# Fitting a helical binder to Bradysia odorant-binding protein 9

How does a small protein recognize a surface that is part grease and part charge? This site on odorant-binding protein 9 from Bradysia combines a hydrophobic N-terminal helix with nonpolar patches bordered by acidic and basic side chains. A binder has to cover the nonpolar surface without cutting charged groups off from water or a partner. Nothing here has been tested at the bench: the structures and all effects on binding come from a computational model.

Target sequence: MNRLVVVLTVVFITIVTSENSSSEEEKGENKFIELIECKNETGASDIDMGRVIIRANPITQAGKCLTACYLDKLGIMTQEKFVPENVMNYLDDVTLVGSNGKTLDKVVKEIADECKAISDTDKCESAAKILNCLNASAKKRGFCPNVF

Starting binder, 87 residues in three helices: MSEEELEKLAKKIVKFIKKELKKVEDEEFEDEDENEKIDKAIKQFIKFVKEFLSKSEDKGPSSKKRAIRIQYKIWQKFREFFYKFFN

Structure prediction before any mutation:
């Protein structure tokens, strides 16, 4: 059976049944607004934005710049400087469990610290390299697919 | 929404999905890399979102906040299922 059909059908059912707003959903909605603002600022495509949302690595120059803008909005790349302490702000579901039984929130500091030396003079490339490093570090701990 | 309205919407979504899948099946899928599969899945999802939202905006006092909330929920669910199914 086609997985895309299943995904779209479940998306429809969830939308129809979801009328409540919570504090957690409001935070996610605010992040989504910031992502839309970054899309407009960078001229990134809908596909570039979709990759960020599904945690696929950026592959176009505009997608990398979208990522840089978004990381800045989240405080993870302030003034083109990586801020490992704020990497938690990127995560929506910290209850995922890695290969050693720890949840993502328990290891995010270690993951971020492994990537603190990443830099590039181009902020868009720097952002892409940071995400690639974070995902590689998370993958070593059993978090697959990408969580960043 | 009434049960009848939900069923009609579900049928429209299934019909839309079938049409988009036929277009994808008519395209060659052999030897595609992972990025092409990802981008095609995103492209199909974007088409679905745009059609769904255009139907939803015909009636009632649609606010920007409600439209953003709906888009967020649609994208969030797509990510959850992409994570589950594209391992």
């Amino acid at each position: 059976m086609n997985r895309l059909v299943v995904v779209l059908t479940v998306v429809f059912i969830t939308i129809v049944t979801s009328e409540n707003s919570s504090s957690e959903e409001e935070k996610g909605e605010n992040k989504f607004i910031e992502l839309i603002e970054c899309k407009n600022e960078t001229g990134a495509s809908d596909i570039d934005m979709g990759r960020v949302i599904i945690r696929a690595n950026p592959i176009t120059q505009a997608g990398k710049c979208l990522t840089a803008c978004y990381l800045d909005k989240l405080g993870i790349m302030t003034q083109e400087k990586f801020v490992p302490e704020n990497v938690m702000n990127y995560l929506d579901d910290v209850t995922l469990v890695g290969s050693n039984g720890k949840t993502l929130d328990k290891v995010v500091k270690e993951i971020a610290d492994e990537c603190k030396a990443i830099s590039d003079t181009d902020k868009c490339e720097s952002a892409a390299k940071i995400l690639n490093c974070l995902n590689a570090s998370a993958k070593k701990r059993g978090f697959c697919p990408n969580v960043f | 929404m009434s049960e009848e309205e939900l069923e009609k919407l579900a049928k429209k979504i299934v019909k839309f999905i079938k049409k988009e899948l036929k277009k994808v099946e008519d395209e060659e899928f052999e030897d595609e890399d992972e990025n092409e599969k990802i981008d095609k899945a995103i492209k199909q999802f974007i088409k679905f979102v745009k059609e769904f939202l255009s139907k939803s905006e015909d009636k009632g006092p649609s606010s920007k906040k409600r439209a953003i909330r709906i888009q967020y929920k649609i994208w969030q669910k797509f990510r959850e299922f992409f994570y589950k199914f594209f391992n």

Each round alters the template, meaning the best design so far, and is compared with it. Substitutions are always in the binder, and target residues are identified as such.

## The nonpolar faces of the helices

Round 1. What does Ile38Leu/Gln71Met do to the starting design?

Prediction: The variant binds worse, and the template stays. Ile38, in the second helix, rests against target Arg51 and Ala56, while Gln71, in the third, meets target Phe32. Leucine moves a branch point and methionine replaces an amide with a thioether. The variant has no reliably modelled position on the target, so its contacts cannot tell us which change matters.

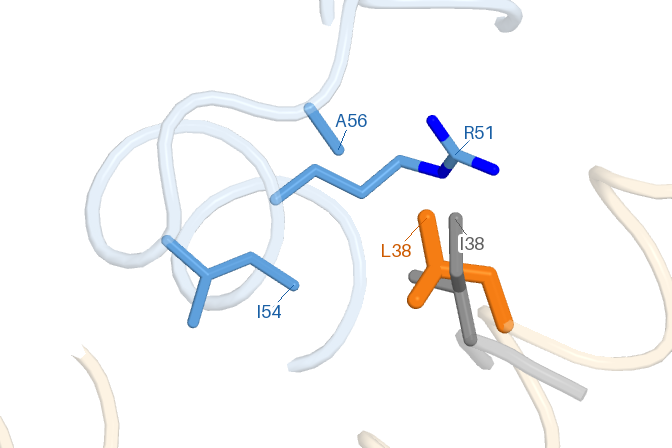
Ile38Leu beside target Arg51, Ile54 and Ala56, with the old side chain gray, the new one orange and target residues blue. Only one of the repeated predictions is pictured each time, with dashes for its possible hydrogen bonds; the text goes by what most predictions agree on, which may be fewer bonds.

Round 2. What about Leu6Met/Ala10Gln, in the first helix?

Prediction: Binding is essentially unchanged, so the template is kept. Leu6 only grazes target Val16, and Ala10 has no consistent partner. Both longer replacements lie against that valine, and binder Phe81 picks up target Val11. Extra contact does not automatically improve a design.

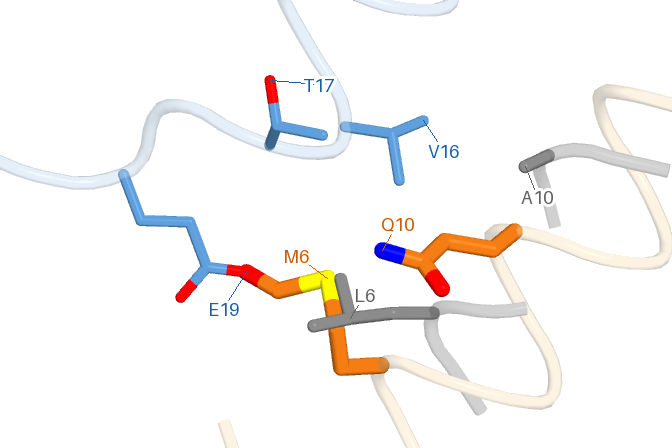
Leu6Met/Ala10Gln near target Val16, Thr17 and Glu19, with the old binder superimposed on the new pose.

Round 3. How does the second helix take to Ala41Met/Phe45Trp?

Prediction: The pair binds better and becomes the template. Position 41 has no lasting target contact before or after, and Trp45 gives up the contact Phe45 made with target Leu8. Binder Val14 now meets that leucine instead. The larger side chains may adjust the binder's own packing, but the contacts do not explain the gain or credit either substitution.

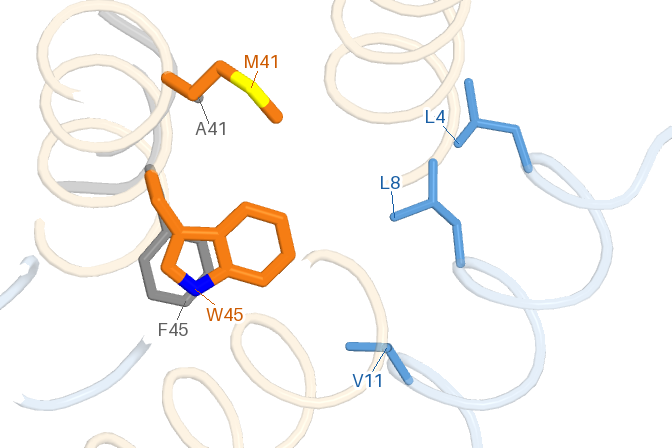
Ala41Met/Phe45Trp with target Leu4, Leu8 and Val11.

## Target Arg51, the acidic loop and nearby packing

Round 4. What follows from Asp39Val/Arg79Asn?

Prediction: Binding is far weaker, and the pair is dropped. Asp39 forms a salt bridge with target Arg51 and touches target Ile47. Arg79 bridges to target Asp92 and lies along target Ile54 and Arg55, despite the latter's like charge. With both binder charges gone, the model finds no dependable arrangement of the complex. Lost charge pairing is a plausible cause, though neither position is tested alone.

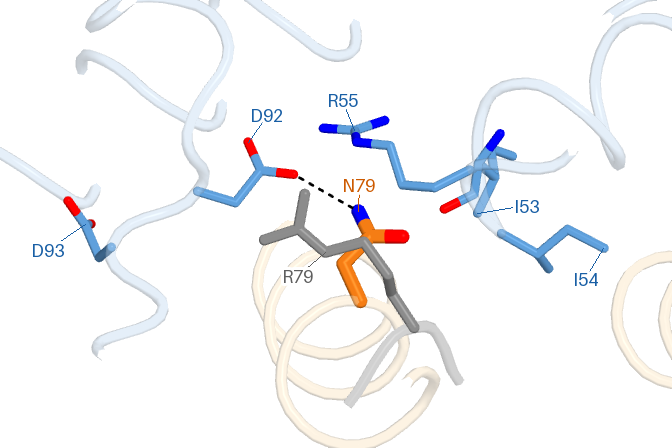
Arg79Asn near target Ile53, Ile54, Arg55, Asp92 and Asp93.

Round 5. Where does Ile38Ala/Ile46Leu leave the design?

Prediction: It scores below the template and is set aside. Leu46 keeps isoleucine's contacts with target Asp46 and Ile47. Ala38, however, loses target Ala56 and only brushes target Arg51 and Ile54, while binder Asn35 and Asp39 also lose packing. The shortened side chain is the likelier culprit, since a methyl group fills little of isoleucine's space.

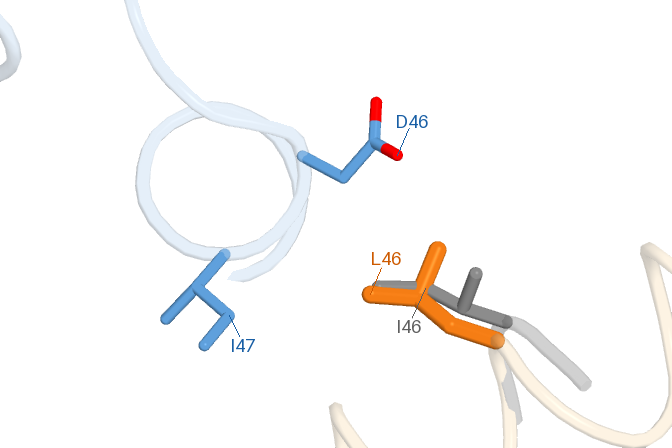
Ile46Leu beside target Asp46 and Ile47.

Round 6. What is the effect of Gln71Tyr/Phe81Tyr, in the third helix?

Prediction: This is a poorer binder, and the template stands. Tyr71 retains target Phe32 and also reaches target Met49. Position 81 has no regular partner in either form. The contacts offer no clear reason for the decline.

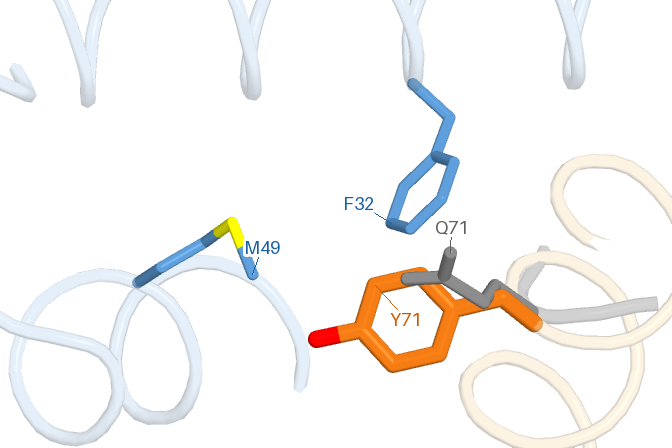
Gln71Tyr with target Phe32 and Met49.

Round 7. And Tyr83Arg, near the end of that helix?

Prediction: The variant binds more tightly and takes over as template. Tyr83 lies against target Leu96, Cys144, Pro145 and Val147. Arginine keeps the leucine and cysteine contacts and forms salt bridges with target Asp92 and Asp93. Elsewhere, binder Arg66 gains a hydrogen bond to the backbone of target Val16, while binder Lys50 loses its bridge to target Asp46. This substitution comes alone, so it earns the credit, probably because arginine offers both a stem for packing and a positive tip for the acidic loop.

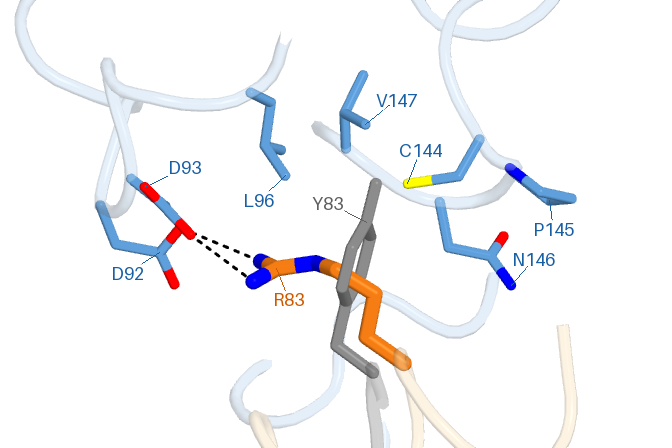
Tyr83Arg among target Asp92, Asp93, Leu96, Cys144, Pro145 and Val147.

## The start of the third helix and the rest of the bundle

Round 8. How does Ile42Leu/Arg66Tyr compare?

Prediction: Binding is reduced, and the template is unchanged. Ile42 covers target Ile47, Gly50, Arg51 and Ile54, but leucine misses Ile47. Tyr66 makes only glancing contact with target Val16 and loses arginine's hydrogen bond to its backbone. Either loss could matter. The binder's first helix also sheds contacts, although the Lys50 salt bridge returns.

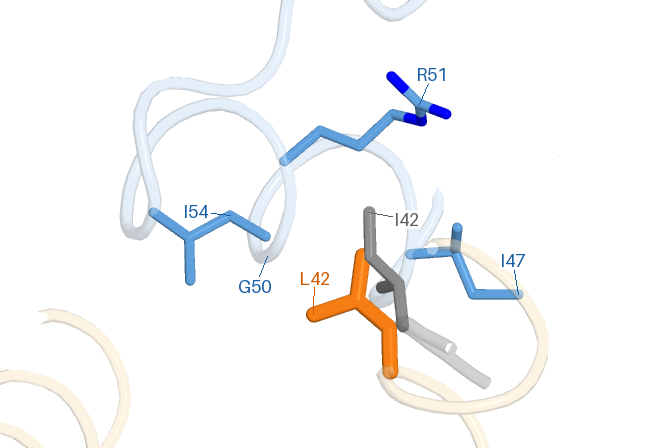
Ile42Leu against target Ile47, Gly50, Arg51 and Ile54.

Round 9. What happens with Arg66Gln/Ile68Lys?

Prediction: The design binds much more weakly and is discarded. Gln66 no longer holds target Val16. Ile68 sits on target Phe32 and Ile33, whereas Lys68 scarcely reaches target Phe32 and Ile36, and the binder shifts on the target. A charge probably suits this nonpolar patch poorly, but its cost cannot be separated from the loss of Arg66.

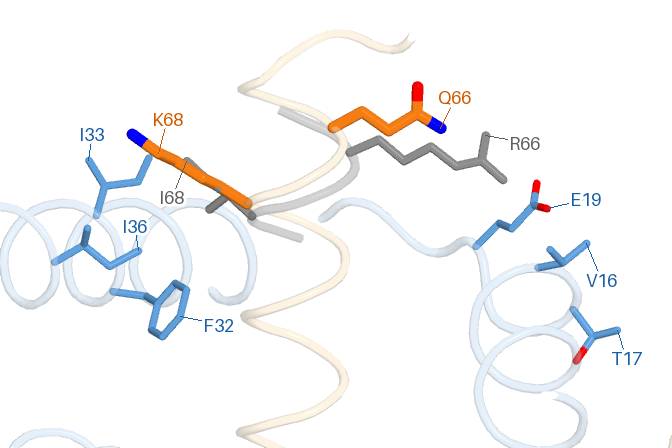
Arg66Gln/Ile68Lys near target Val16, Phe32, Ile33 and Ile36.

Round 10. What comes of Arg69His/Phe82Tyr?

Prediction: The pair scores above the template and replaces it. Arg69 forms a salt bridge with target Glu29, and the more compact histidine hydrogen-bonds to the same residue while still packing against it. Tyr82 keeps phenylalanine's contact with target Ile54. We cannot say which change helps, but this salt bridge is evidently replaceable.

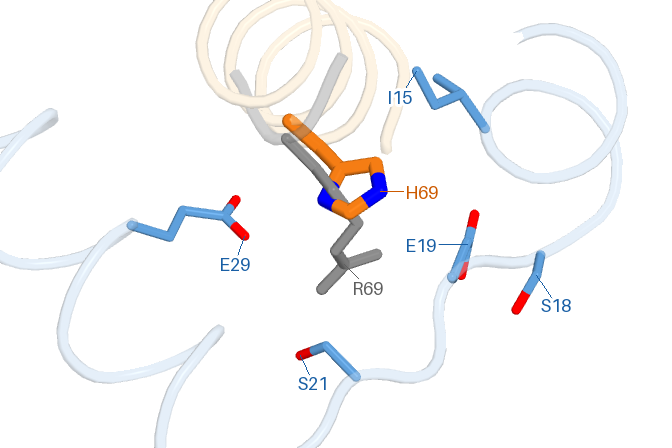
Arg69His with target Ile15, Ser18, Glu19, Ser21 and Glu29.

Round 11. How does Asp33Pro/Asp39Asn fare?

Prediction: It binds worse and is not carried forward. Position 33, in a loop, has no persistent target contact either way. Asn39 still touches target Ile47, but its link to target Arg51 becomes a hydrogen bond instead of a salt bridge. Together with round 4, this suggests that the negative charge matters, although proline could also disturb the loop.

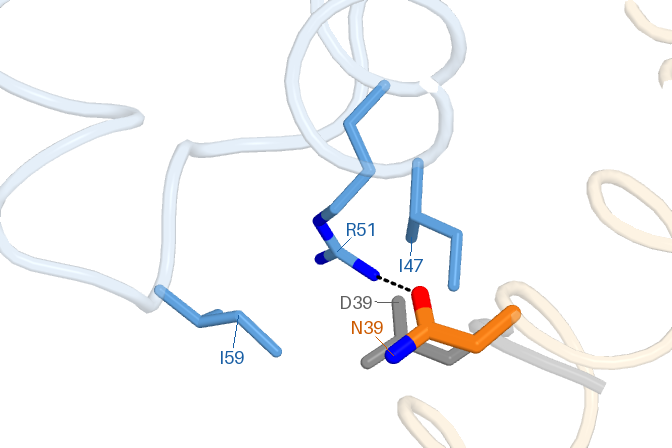
Asp39Asn near target Ile47, Arg51 and Ile59.

Round 12. What does Lys12Glu/Lys15Ala do in the first helix?

Prediction: Binding is weaker, so both lysines stay. Neither position engages the target steadily before or after, yet the binder moves. Its Glu3, Leu6 and Ala10 lose contacts, while its Ile17 and Leu21 meet target Leu8 and Leu4, respectively. The more negative charge may act indirectly. Similar first-helix losses follow unrelated substitutions, though, so they are weak evidence of a cause.

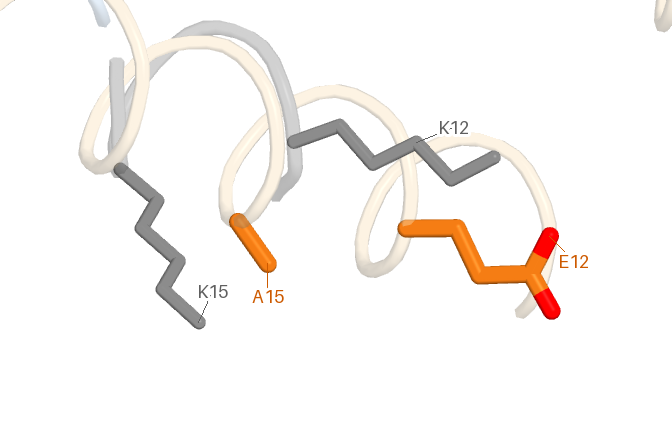
Lys12Glu/Lys15Ala, with the old binder superimposed on the new pose and no target residue near enough to draw.

## Target Phe32 and the loops around Ala56 and Pro145

Round 13. What is the result of Ile68Thr/Tyr72Phe?

Prediction: The variant scores below the template, which is retained. Phe72 preserves tyrosine's contacts with target Gly28, Glu29 and Phe32. The smaller, more polar Thr68 keeps target Phe32 but loses target Ile33. Incomplete cover of that patch may be responsible, though the missing tyrosine hydroxyl could contribute.

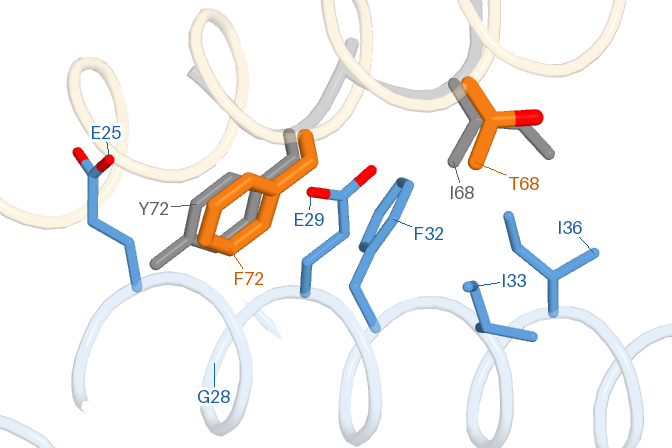
Ile68Thr/Tyr72Phe beside target Gly28, Glu29, Phe32 and Ile33.

Round 14. What about Ile38Met/Asn87Tyr?

Prediction: Binding is greatly reduced, and neither change is kept. Met38 holds target Ala56 but trades target Arg51 for Ile54. At the binder's C-terminus, Tyr87 still touches target Pro145 but loses asparagine's hydrogen bond to its backbone. Altered packing and the lost bond may both contribute.

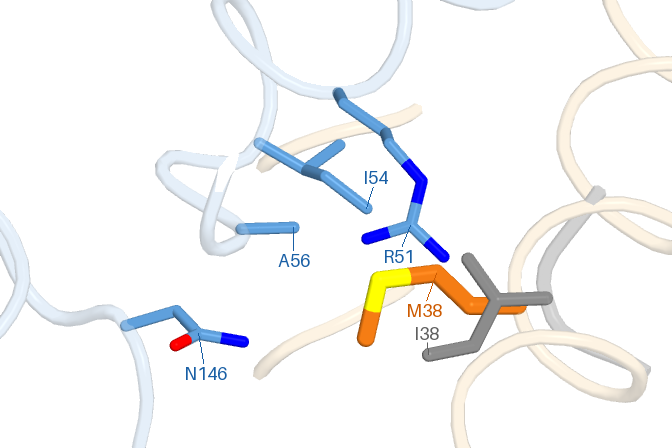
Ile38Met near target Arg51, Ile54, Ala56 and Asn146.

Round 15. How does Gln71Lys behave on its own?

Prediction: It binds more weakly, so glutamine remains. Both side chains lie against target Phe32, and first-helix contacts rearrange again. Lysine may pay for bringing a charge to a nonpolar surface. Yet the neutral methionine and tyrosine also appear in poorer variants, so glutamine's particular size and polarity may be what fits.

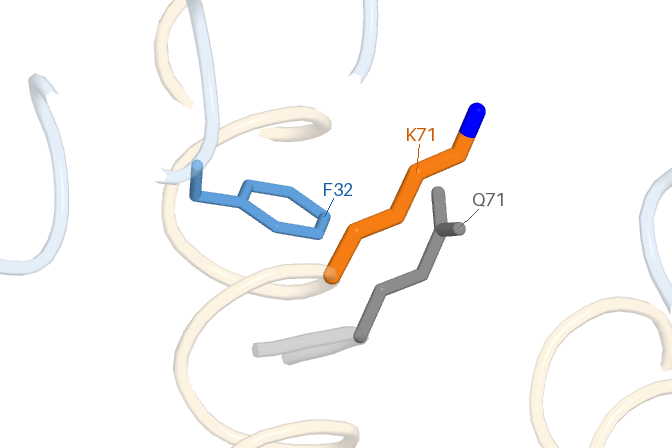
Gln71Lys against target Phe32.

Round 16. What follows from Arg79Tyr/Asn87Ile?

Prediction: The result is a poorer binder, and the template holds. Tyr79 packs against target Ile54 and Arg55 and hydrogen-bonds to the backbone of target Asn146. It gives up arginine's salt bridge to target Asp92 and hydrogen bond to the backbone of target Ile53. Ile87 touches target Pro145 and Asn146 but loses the backbone bond to the proline. Apparently, neither the new contacts nor relief from like charge repays these losses.

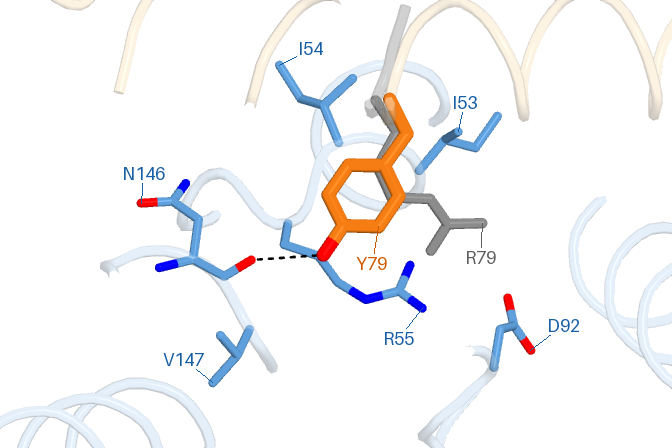
Arg79Tyr among target Ile53, Ile54, Arg55, Asp92 and Asn146.

Round 17. What does Ile38Tyr/Ile68Trp bring?

Prediction: The design binds far worse and is rejected. Tyr38 keeps target Arg51 and Ala56, adds target Ile54 and hydrogen-bonds to target Asn146. Trp68 keeps target Ile33 but loses target Phe32. The rings may be too bulky for places that isoleucine fits, though the blame cannot be divided.

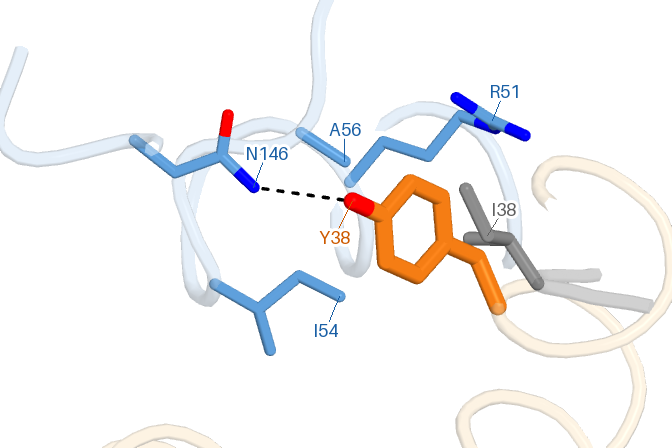
Ile38Tyr with target Arg51, Ile54, Ala56 and Asn146.

## The interface as a whole

The best design is the template from round 10, carrying Ala41Met/Phe45Trp/Arg69His/Phe82Tyr/Tyr83Arg. It is predicted to bind far better than the starting design, and its interface is modelled with confidence.

Final sequence: MSEEELEKLAKKIVKFIKKELKKVEDEEFEDEDENEKIDKMIKQWIKFVKEFLSKSEDKGPSSKKRAIHIQYKIWQKFREFYRKFFN

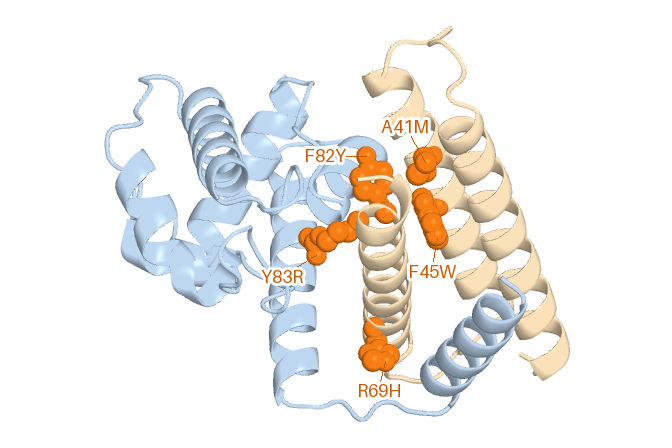
The final complex, with the target pale blue, the binder pale orange and side chains that differ from the start as orange spheres.

So what does this target want? The predictions favor charged partners in specific places: binder Asp39 for target Arg51, and binder Arg79 and Arg83 for the loop bearing target Asp92 and Asp93. Arg83 has the clearest support, since it is introduced alone. They also favor keeping Arg66 and Asn87, which hydrogen-bond to the target's backbone, and accept histidine at 69 opposite target Glu29.

For packing, the predictions favor isoleucine at binder positions 38, 42, 46 and 68, and glutamine at 71 beside target Phe32. Met41/Trp45 and His69/Tyr82 are supported only as pairs. Binder Tyr72 and Trp75 also cover target Phe32, and nonpolar residues of the first helix lie along the target's N-terminal helix, though their individual contributions remain unmeasured by these rounds.

The predictions argue against neutralizing Asp39 or Arg79, placing lysine beside target Phe32, reshaping the isoleucines or replacing Lys12 and Lys15 together. Most of that evidence comes from paired substitutions, so it is firmer for the combinations than for any single position.